Designing a nanobody against the ribosomal silencing factor RsfS

The target is RsfS from Synergistales: MRTSKSADFSKIVDILSDRHGGKIAVISLAGQSTIADHFVLVTAKSDIHMRTLKDYVTDYLEEQEISYSVEGENSRLWILIDAKDVVVNIFSRKGREFYRLESIWADAPIEYFGGEESEEGADI

The starting nanobody, numbered sequentially rather than by an antibody scheme: QVQLQESGGGLVQAGGSLRLSCVASGRNAGLAFSVWFRQAPGKERKFVAAILGRILFYAESVKGRFTISRDNAKNTVHLQMNSLKPEDTAVYYCHSGGFYTDHRYWGKGTQVTVSS

Folding the sequences together gives this model.
């Protein structure tokens, strides 16, 4: 029976996708030597988009009364939201390529989300 | 400017243990993450373990045998390596970075050799 509030990574992915976050990846860490269950990665198109994605995620966490902390809040490369069981990593394109966090966890199951619409590429 | 220095490598028999240390020195040494990589002769550099805040990560090949830890008071990251195998033979590198700059720091590496 669930009585504690924890972040739902699927809902977070939906939020990021609805707000046009690119290259959304979820690394599943449950059952490993970590205290987080999921690591969510997303790429933003601009500094403003990074902050927008951050605000939508933190708004969701606040509405759900989930404790969180933010690291790198003013970064133009990497913002980290630590919501205990779920950690959300918002990168610029430069930050995503420079840090390459998903290559660090190549041995963990990784699911990719987001569709062909993440770039807003124009097929006319 | 941050400098990273690894220590603790050496020659050990299969089944043995070693403890690697990576000391960060310099002003503004507060790091967002630290990673151990290893590189065997003629091979690509491969991920071993990482620490990001309170979150720990391990390559599948070392899980259960290696433990990463951090002593923030000493700006030191450790890699405890148990049940060592000849396949663990490599130069081990410490790698770290922060949230606010695209500067990333590498140590010079420490040789680990596991004999059968």

Every structure and binding effect here is a model's prediction, not an experimental finding.

The binder's Leu52, in CDR2, rests on the target's Phe39, Trp78 and Leu80, and its Gly98, in CDR3, makes a backbone hydrogen bond to target Tyr99. Up, down or flat: binding after p.Leu52Asn/p.Gly98Ile?

Result: Down, as predicted, with no reliable placement on the target. A polar amide may suit that greasy patch poorly, or isoleucine may crowd the backbone bond. The starting sequence remains the working design.

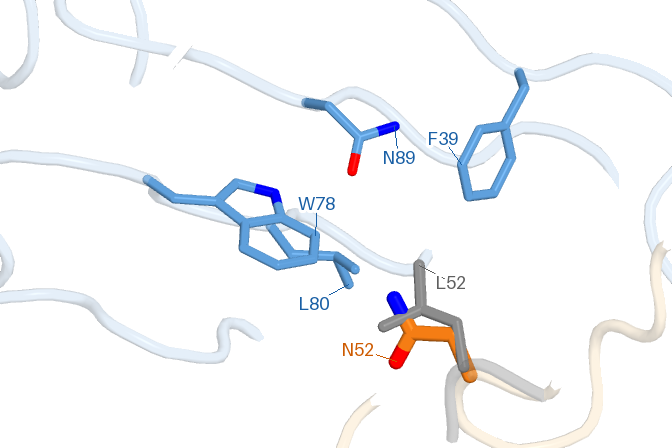
p.Leu52Asn, laid onto the earlier pose near target Phe39, Trp78 and Leu80, with the old side chain gray, the new one orange and target residues blue. Throughout, dashed lines are the polar contacts of just the one model drawn; the text goes by what most predictions agree on, which may be fewer bonds.

In the binder, Ile55 touches target Ala36 and Val87, while Asp102 forms a salt bridge with target Lys94. Would p.Ile55Thr/p.Asp102Lys be a gain or a loss?

Result: Neither one, the model predicts, so the pair is not kept. Binder Thr55 meets target Phe39, and binder Lys102 leans on target Leu77, close to the like charge of Lys94. Either the salt bridge matters little or the threonine offsets its loss.

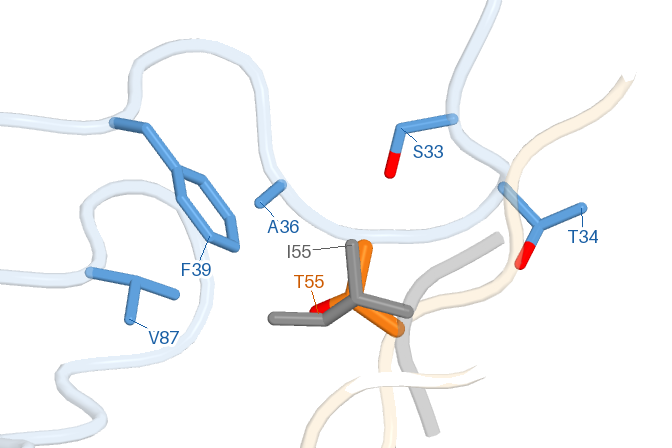
p.Ile55Thr near target Ala36, Phe39 and Val87.

Binder Phe57 lies against target Leu29, Phe39 and Trp105. Besides the bridge at Asp102, the binder has Arg104 touching target Phe98 and hydrogen bonding to its backbone. Would p.Phe57Tyr/p.Asp102Glu/p.Arg104Leu make a stronger or weaker binder?

Result: Stronger in the prediction, and this becomes the working design. Binder Tyr57 trades target Phe39 for Gln32. The longer Glu102 keeps the bridge and reaches target Leu77, while binder Leu104 covers target Phe98 and Tyr99. Added nonpolar contact is a plausible cause.

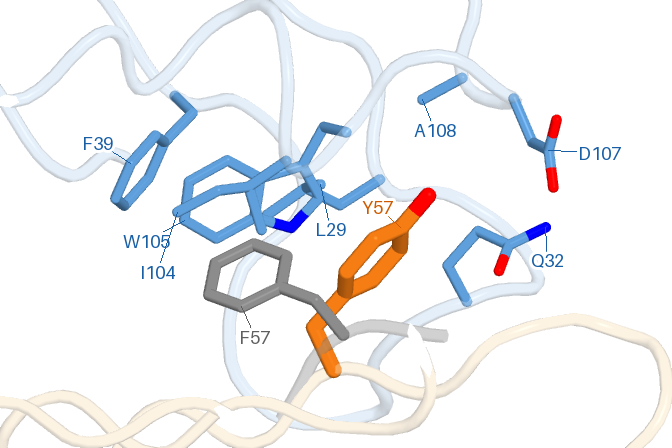
p.Phe57Tyr among target Leu29, Gln32, Phe39 and Trp105.

The binder's Tyr57 now touches target Leu29, Gln32 and Trp105. Does binding go up, down or stay flat after p.Tyr57Phe?

Result: Flat, by prediction, and tyrosine stays. Phenylalanine regains target Phe39 and gives up Gln32. The hydroxyl seems dispensable, which points to binder positions 102 and 104, singly or together, for the previous gain.

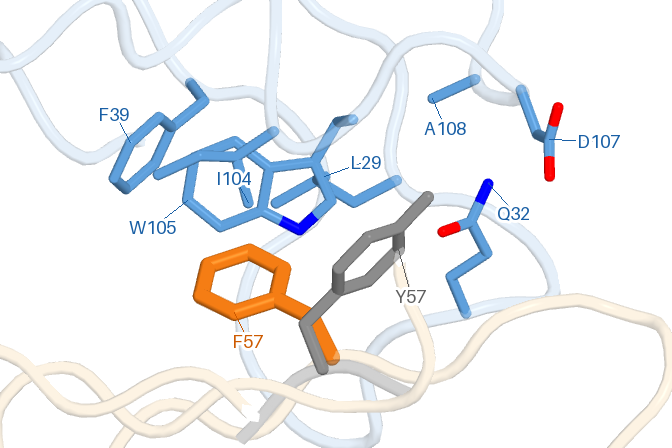
p.Tyr57Phe among target Leu29, Gln32, Phe39 and Trp105.

Binder Arg54 touches target Ile35 and pairs with Asp82, though the positive Lys84 is nearby. Binder Leu104 covers target Phe98 and Tyr99. Is p.Arg54Pro/p.Leu104Ile a gain or a loss?

Result: A predicted loss. Binder Ile104 keeps both aromatic neighbors, but Pro54 merely rests against target Asp82. The missing salt bridge is the likelier cause, although proline could also strain the loop.

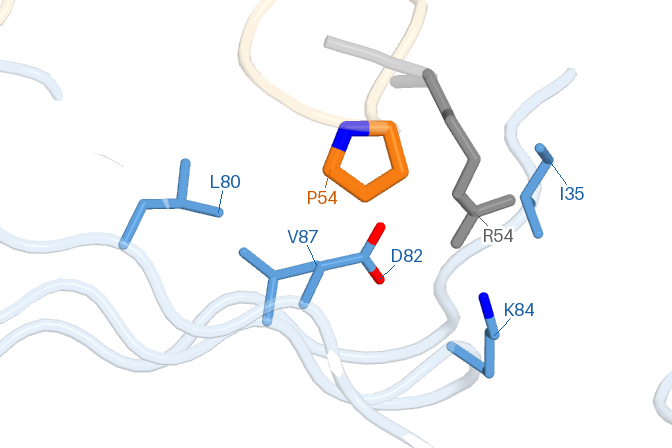
p.Arg54Pro beside target Ile35, Asp82 and Lys84.

Binder Leu52 sits on target Phe39, Trp78 and Leu80, and binder Tyr57 on target Leu29, Gln32 and Trp105. With p.Leu52Gly/p.Tyr57Leu, would you call the binder stronger or weaker?

Result: Neither; predicted binding is comparable, and the working design stands. The nanobody docks differently, with Gly52 grazing target Glu71 and Leu57 meeting target Phe39, Ile104 and Trp105. A tie in another pose says little about leucine's value in the original one.

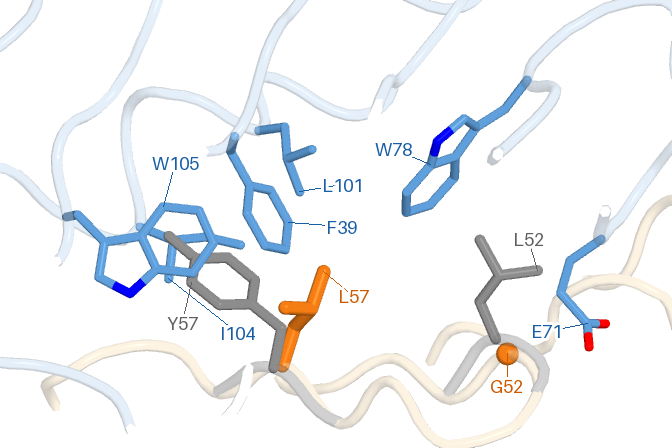
p.Leu52Gly/p.Tyr57Leu near target Phe39, Glu71, Ile104 and Trp105, with the old binder laid onto the new pose.

The binder's Gly53 has no lasting contact. Its Phe99 lies against target Glu71, Gly72, Trp78 and Leu80, with a backbone hydrogen bond to Ser75. Up, down or flat after p.Gly53Asn/p.Phe99Thr?

Result: Down in the model, which cannot settle on a pose. Threonine probably covers too little of the ring's footprint, though the asparagine may share the blame.

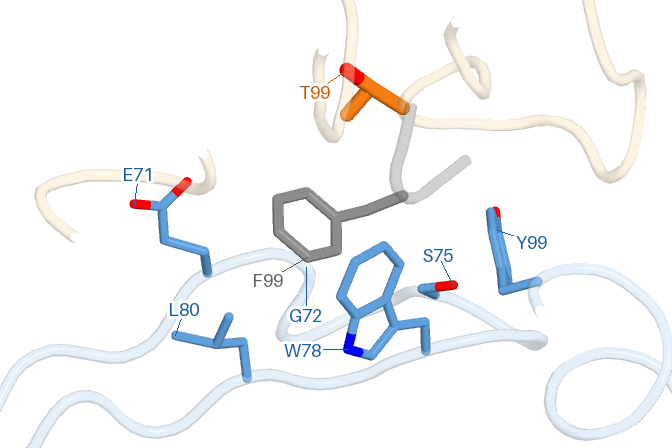
p.Phe99Thr, laid onto the earlier pose near target Glu71, Gly72, Trp78 and Leu80.

Binder Tyr58 only brushes target Gln32. Would p.Tyr58Ala be a gain or a loss?

Result: Neither one is predicted, and tyrosine is retained. Alanine makes no lasting contact, so even a large side chain appears to add little at this edge of the interface.

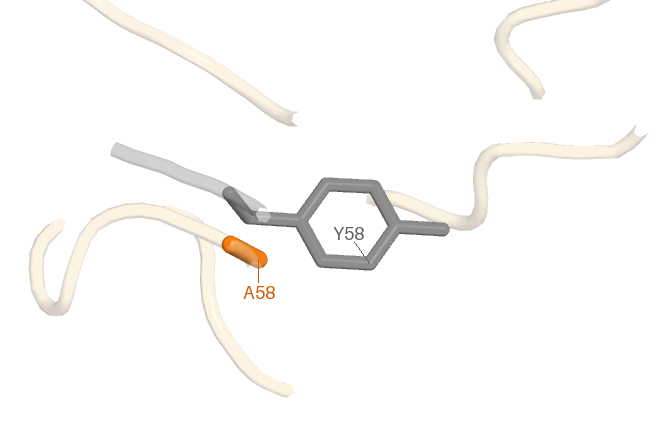
p.Tyr58Ala, with no target residue close enough to draw.

Binder Arg54 pairs with target Asp82, binder Ile55 now touches target Phe39 and Val87, and binder Leu104 covers target Phe98 and Tyr99. Stronger or weaker with p.Arg54Tyr/p.Ile55Leu/p.Leu104Ala?

Result: Weaker, as computed, and without a dependable pose. Tyrosine cannot form the salt bridge and alanine offers less surface to the aromatic pair, so either could be responsible, as could the reshaped side chain at 55.

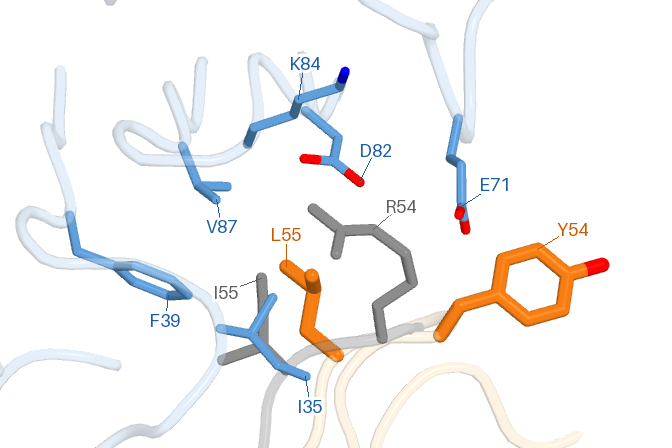
p.Arg54Tyr/p.Ile55Leu near target Ile35, Phe39, Asp82 and Val87.

In CDR3, binder Gly98 hydrogen bonds to target Tyr99, binder Phe99 occupies the patch around target Trp78, and binder Thr101 skims target Leu77, Phe98 and Tyr99. Is binding up, down or flat after p.Gly98Ile/p.Phe99Asp/p.Thr101Met?

Result: Flat in the prediction, so nothing carries forward. The pose shifts, binder Ile98 and Met101 hold no steady contact, and Asp99 just reaches target Ser75. Binder Glu102 finds a salt bridge with target Arg76, albeit near the negative Asp47. That may compensate, but the contacts do not fully explain the tie.

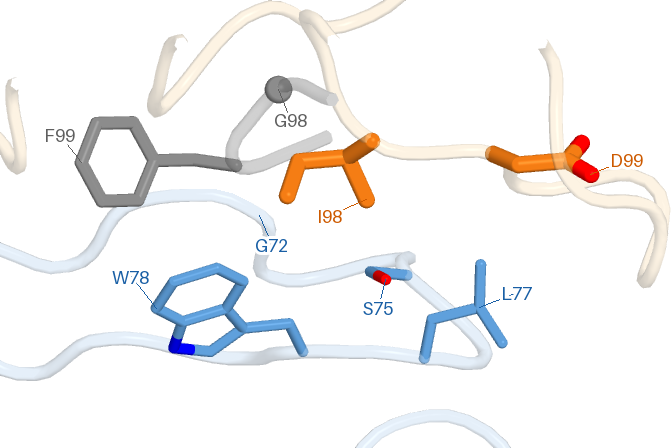
p.Gly98Ile/p.Phe99Asp near target Gly72, Ser75, Leu77 and Trp78, with the old binder laid onto the new pose.

Binder Gly98 and Leu104 both meet target Tyr99, the first through its backbone and the second through a side chain that also touches target Phe98. Gain or loss from p.Gly98Pro/p.Leu104Ile?

Result: A loss, the model says, with no trustworthy pose. Proline restricts the backbone and lacks an amide hydrogen, which could upset the loop. Isoleucine at 104 kept its contacts earlier, but that design also lost ground, so it is not cleared.

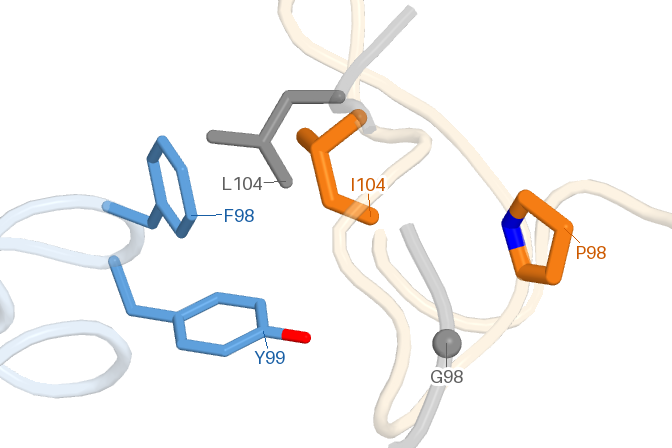
p.Gly98Pro/p.Leu104Ile beside target Phe98 and Tyr99.

Binder Leu56 grazes target Gln32 and Ser33, binder Gly98 bonds to target Tyr99, and binder Tyr100 lies along target Gly72, Asn74 and Ser75. Would p.Leu56Phe/p.Gly98Val/p.Tyr100Trp leave the binder stronger or weaker?

Result: Weaker by prediction. In a shifted pose, binder Phe56 reaches target Ile35, but Val98 loses the backbone bond and Trp100 hardly meets the target loop. The binder's contacts with target Leu80 and its bridge to Lys94 also go. Extra bulk may have displaced CDR3.

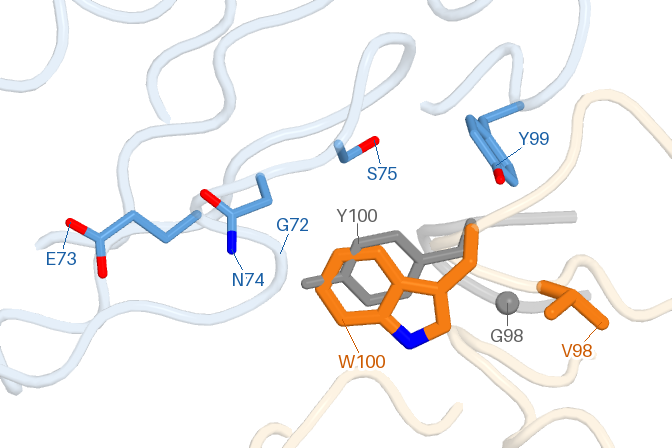
p.Gly98Val/p.Tyr100Trp near target Gly72, Asn74, Ser75 and Tyr99.

Binder Gly53 still makes no steady contact, and binder Tyr57 rests on target Leu29, Gln32 and Trp105. Up, down or flat: binding after p.Gly53Ser/p.Tyr57Arg?

Result: Up, as modelled, giving a new working design. Binder Ser53 hydrogen bonds to target Glu71 and Asp82 and touches Leu80. Binder Arg57 stays on target Trp105 while adding a salt bridge to Asp107 and a hydrogen bond to the backbone of Ile104. Binder Leu52 also gains target Leu101. Both substitutions give acidic target groups a partner, and either could drive the improvement.

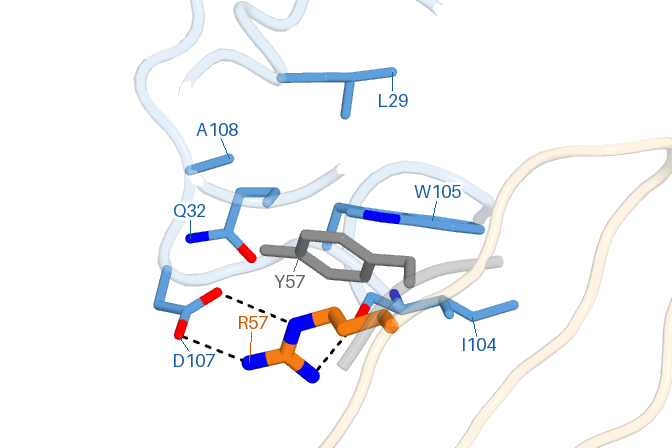
p.Tyr57Arg beside target Ile104, Trp105 and Asp107.

Binder Ile55 now touches target Leu29, Ala36, Phe39, Val87 and Trp105. Would p.Ile55Ser be a gain or a loss?

Result: A predicted gain, and serine joins the working design. It keeps target Phe39 and hydrogen bonds to Thr34. The new bond or relief of crowding may explain this, and a long list of neighbors evidently need not mean a good fit.

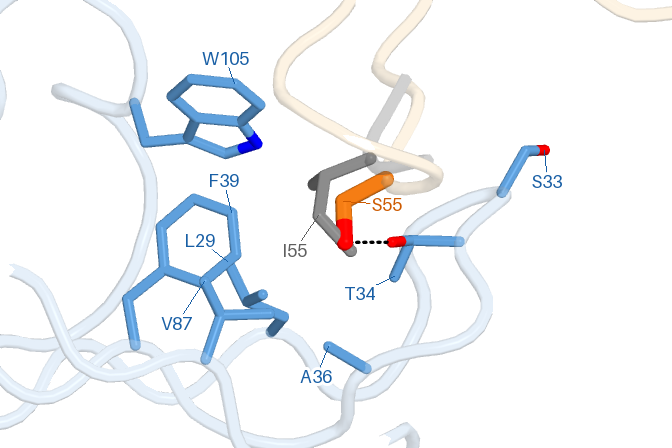
p.Ile55Ser near target Thr34, Ala36, Phe39 and Val87.

Binder Arg57 engages target Ile104, Trp105 and Asp107, while binder Phe99 covers target Glu71, Gly72, Trp78 and Leu80. If p.Arg57Tyr/p.Phe99Leu were made, would the binder be stronger or weaker?

Result: Much weaker in the prediction. Binder Tyr57 returns to target Leu29, Phe39 and Trp105 without arginine's polar bonds, and binder Leu99 no longer reaches target Leu80. The binder also loses its contact with target Leu101 and its bond to Thr34. Loosening both loops at once may explain the size of the drop.

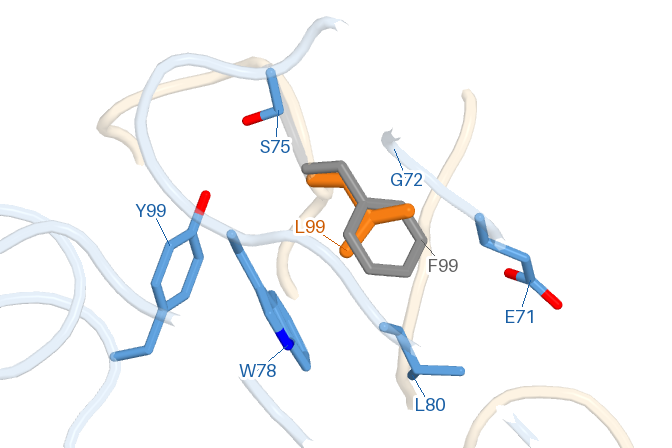
p.Phe99Leu among target Glu71, Gly72, Trp78 and Leu80.

Binder Leu52 now nestles among target Phe39, Trp78, Leu80, Leu101 and Trp105. Binder Arg54 pairs with target Asp82, and binder Tyr100 follows the target loop from Gly72 to Ser75. Up, down or flat after p.Leu52Ala/p.Arg54Tyr/p.Tyr100Trp?

Result: Far down, the model predicts, and no convincing pose emerges. Hydrophobic packing and a salt bridge are removed together, and the larger ring may fit the target loop poorly. Their shares cannot be separated.

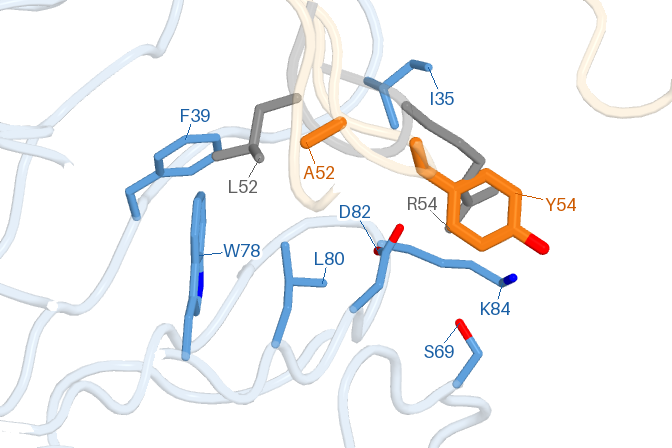
p.Leu52Ala/p.Arg54Tyr near target Phe39, Trp78, Leu80 and Asp82.

Binder Tyr100 lies against target Gly72, Asn74 and Ser75. Is p.Tyr100Gly a gain or a loss?

Result: A computed loss. Glycine only skims target Ser75 and Leu77. As the sole substitution, it suggests that tyrosine contributes, probably by lying against the target loop or by steadying CDR3.

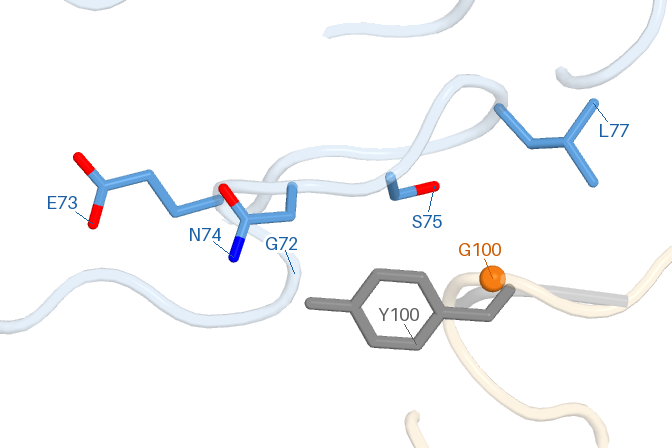
p.Tyr100Gly near target Gly72, Asn74, Ser75 and Leu77.

In CDR1, binder Phe33 touches target Trp78, Tyr99 and Ile104. Binder Phe99 also meets target Trp78 and its neighbors, and binder Thr101 makes a backbone hydrogen bond to target Tyr99. Stronger or weaker with p.Phe33Ser/p.Phe99Tyr/p.Thr101Arg?

Result: Weaker, as predicted, and the pose shifts. Binder Ser33 hydrogen bonds to target Glu71 and still touches Trp78, but the binder's Tyr99 scarcely reaches target Glu71 and its Arg101 holds no contact. The new polar bonds apparently do not repay the lost aromatic packing.

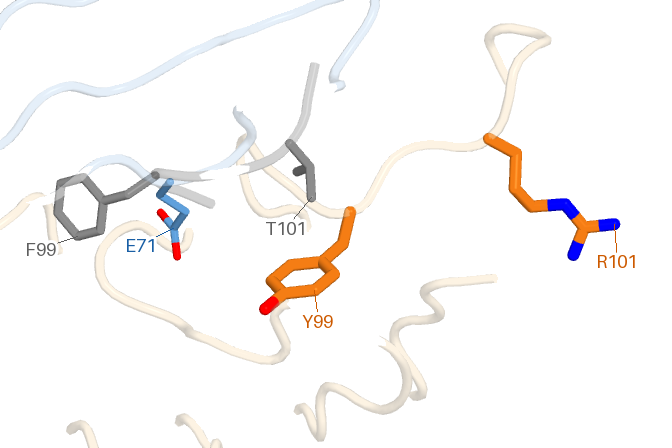
p.Phe99Tyr/p.Thr101Arg near target Glu71, with the old binder laid onto the new pose.

Binder Ser34 has no steady target contact, and binder Gly98 has its backbone bond to target Tyr99. Does binding go up, down or stay flat after p.Ser34Met/p.Gly98Ser?

Result: Up in the prediction, and both are kept. Binder Ser98 preserves the bond, while Met34 stays off the target. Binder Glu102 gains target Phe98, and binder Tyr100 loses target Asn74. These contacts hardly explain the gain, which might come from better support for the loops.

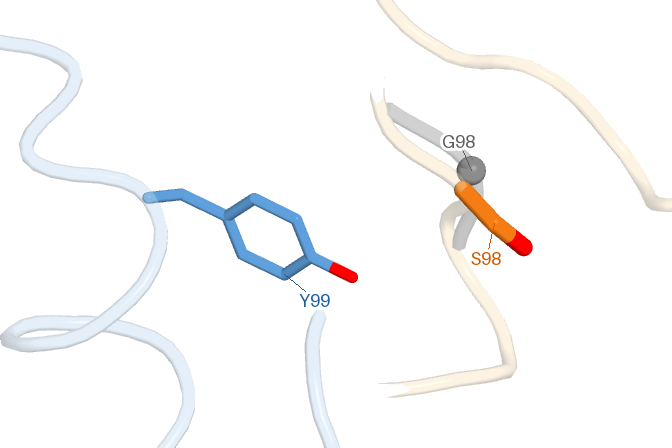
p.Gly98Ser beside target Tyr99.

That working design is the best overall. It carries p.Ser34Met/p.Gly53Ser/p.Ile55Ser/p.Phe57Arg/p.Gly98Ser/p.Asp102Glu/p.Arg104Leu and is predicted to bind far better than the start, with a confidently modelled interface.

Its sequence is: QVQLQESGGGLVQAGGSLRLSCVASGRNAGLAFMVWFRQAPGKERKFVAAILSRSLRYAESVKGRFTISRDNAKNTVHLQMNSLKPEDTAVYYCHSGSFYTEHLYWGKGTQVTVSS

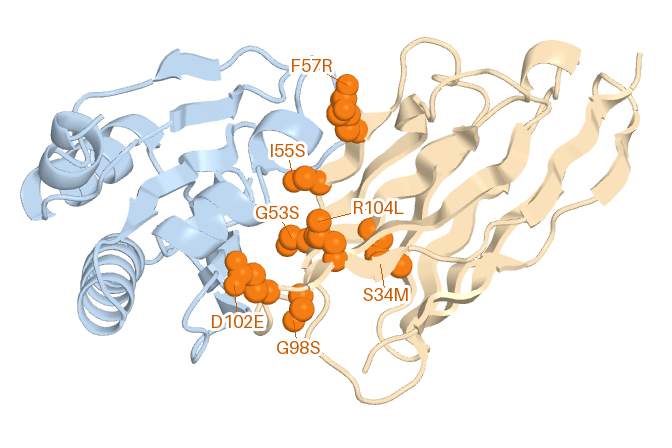
The whole final complex, with the target pale blue, the binder pale orange and side chains that differ from the start as orange spheres.

The predictions favor a binder that covers the target's hydrophobic surface around Phe39, Trp78, Leu80 and Trp105. Binder Leu52, Phe33 and Phe99 do this, while binder Tyr100 lies on the target's Gly72 to Ser75 loop and binder Leu104 covers target Phe98 and Tyr99. Around that core they favor complementary charges: binder Arg54 for target Asp82, Arg57 for target Asp107 and, less certainly, Glu102 for target Lys94.

Small side chains suit binder positions 53, 55 and 98, where serine supplies a hydrogen bond near target Asp82, replaces a bulkier isoleucine and preserves the backbone bond to target Tyr99, respectively. Binder position 58 appears tolerant. The predictions argue against removing Arg54 or Tyr100, shrinking Leu52, replacing Phe99, or putting a branched residue or proline at 98. Most of these warnings rest on combined substitutions, and some changes at 52, 98 and 99 broke even when the binder moved to another pose.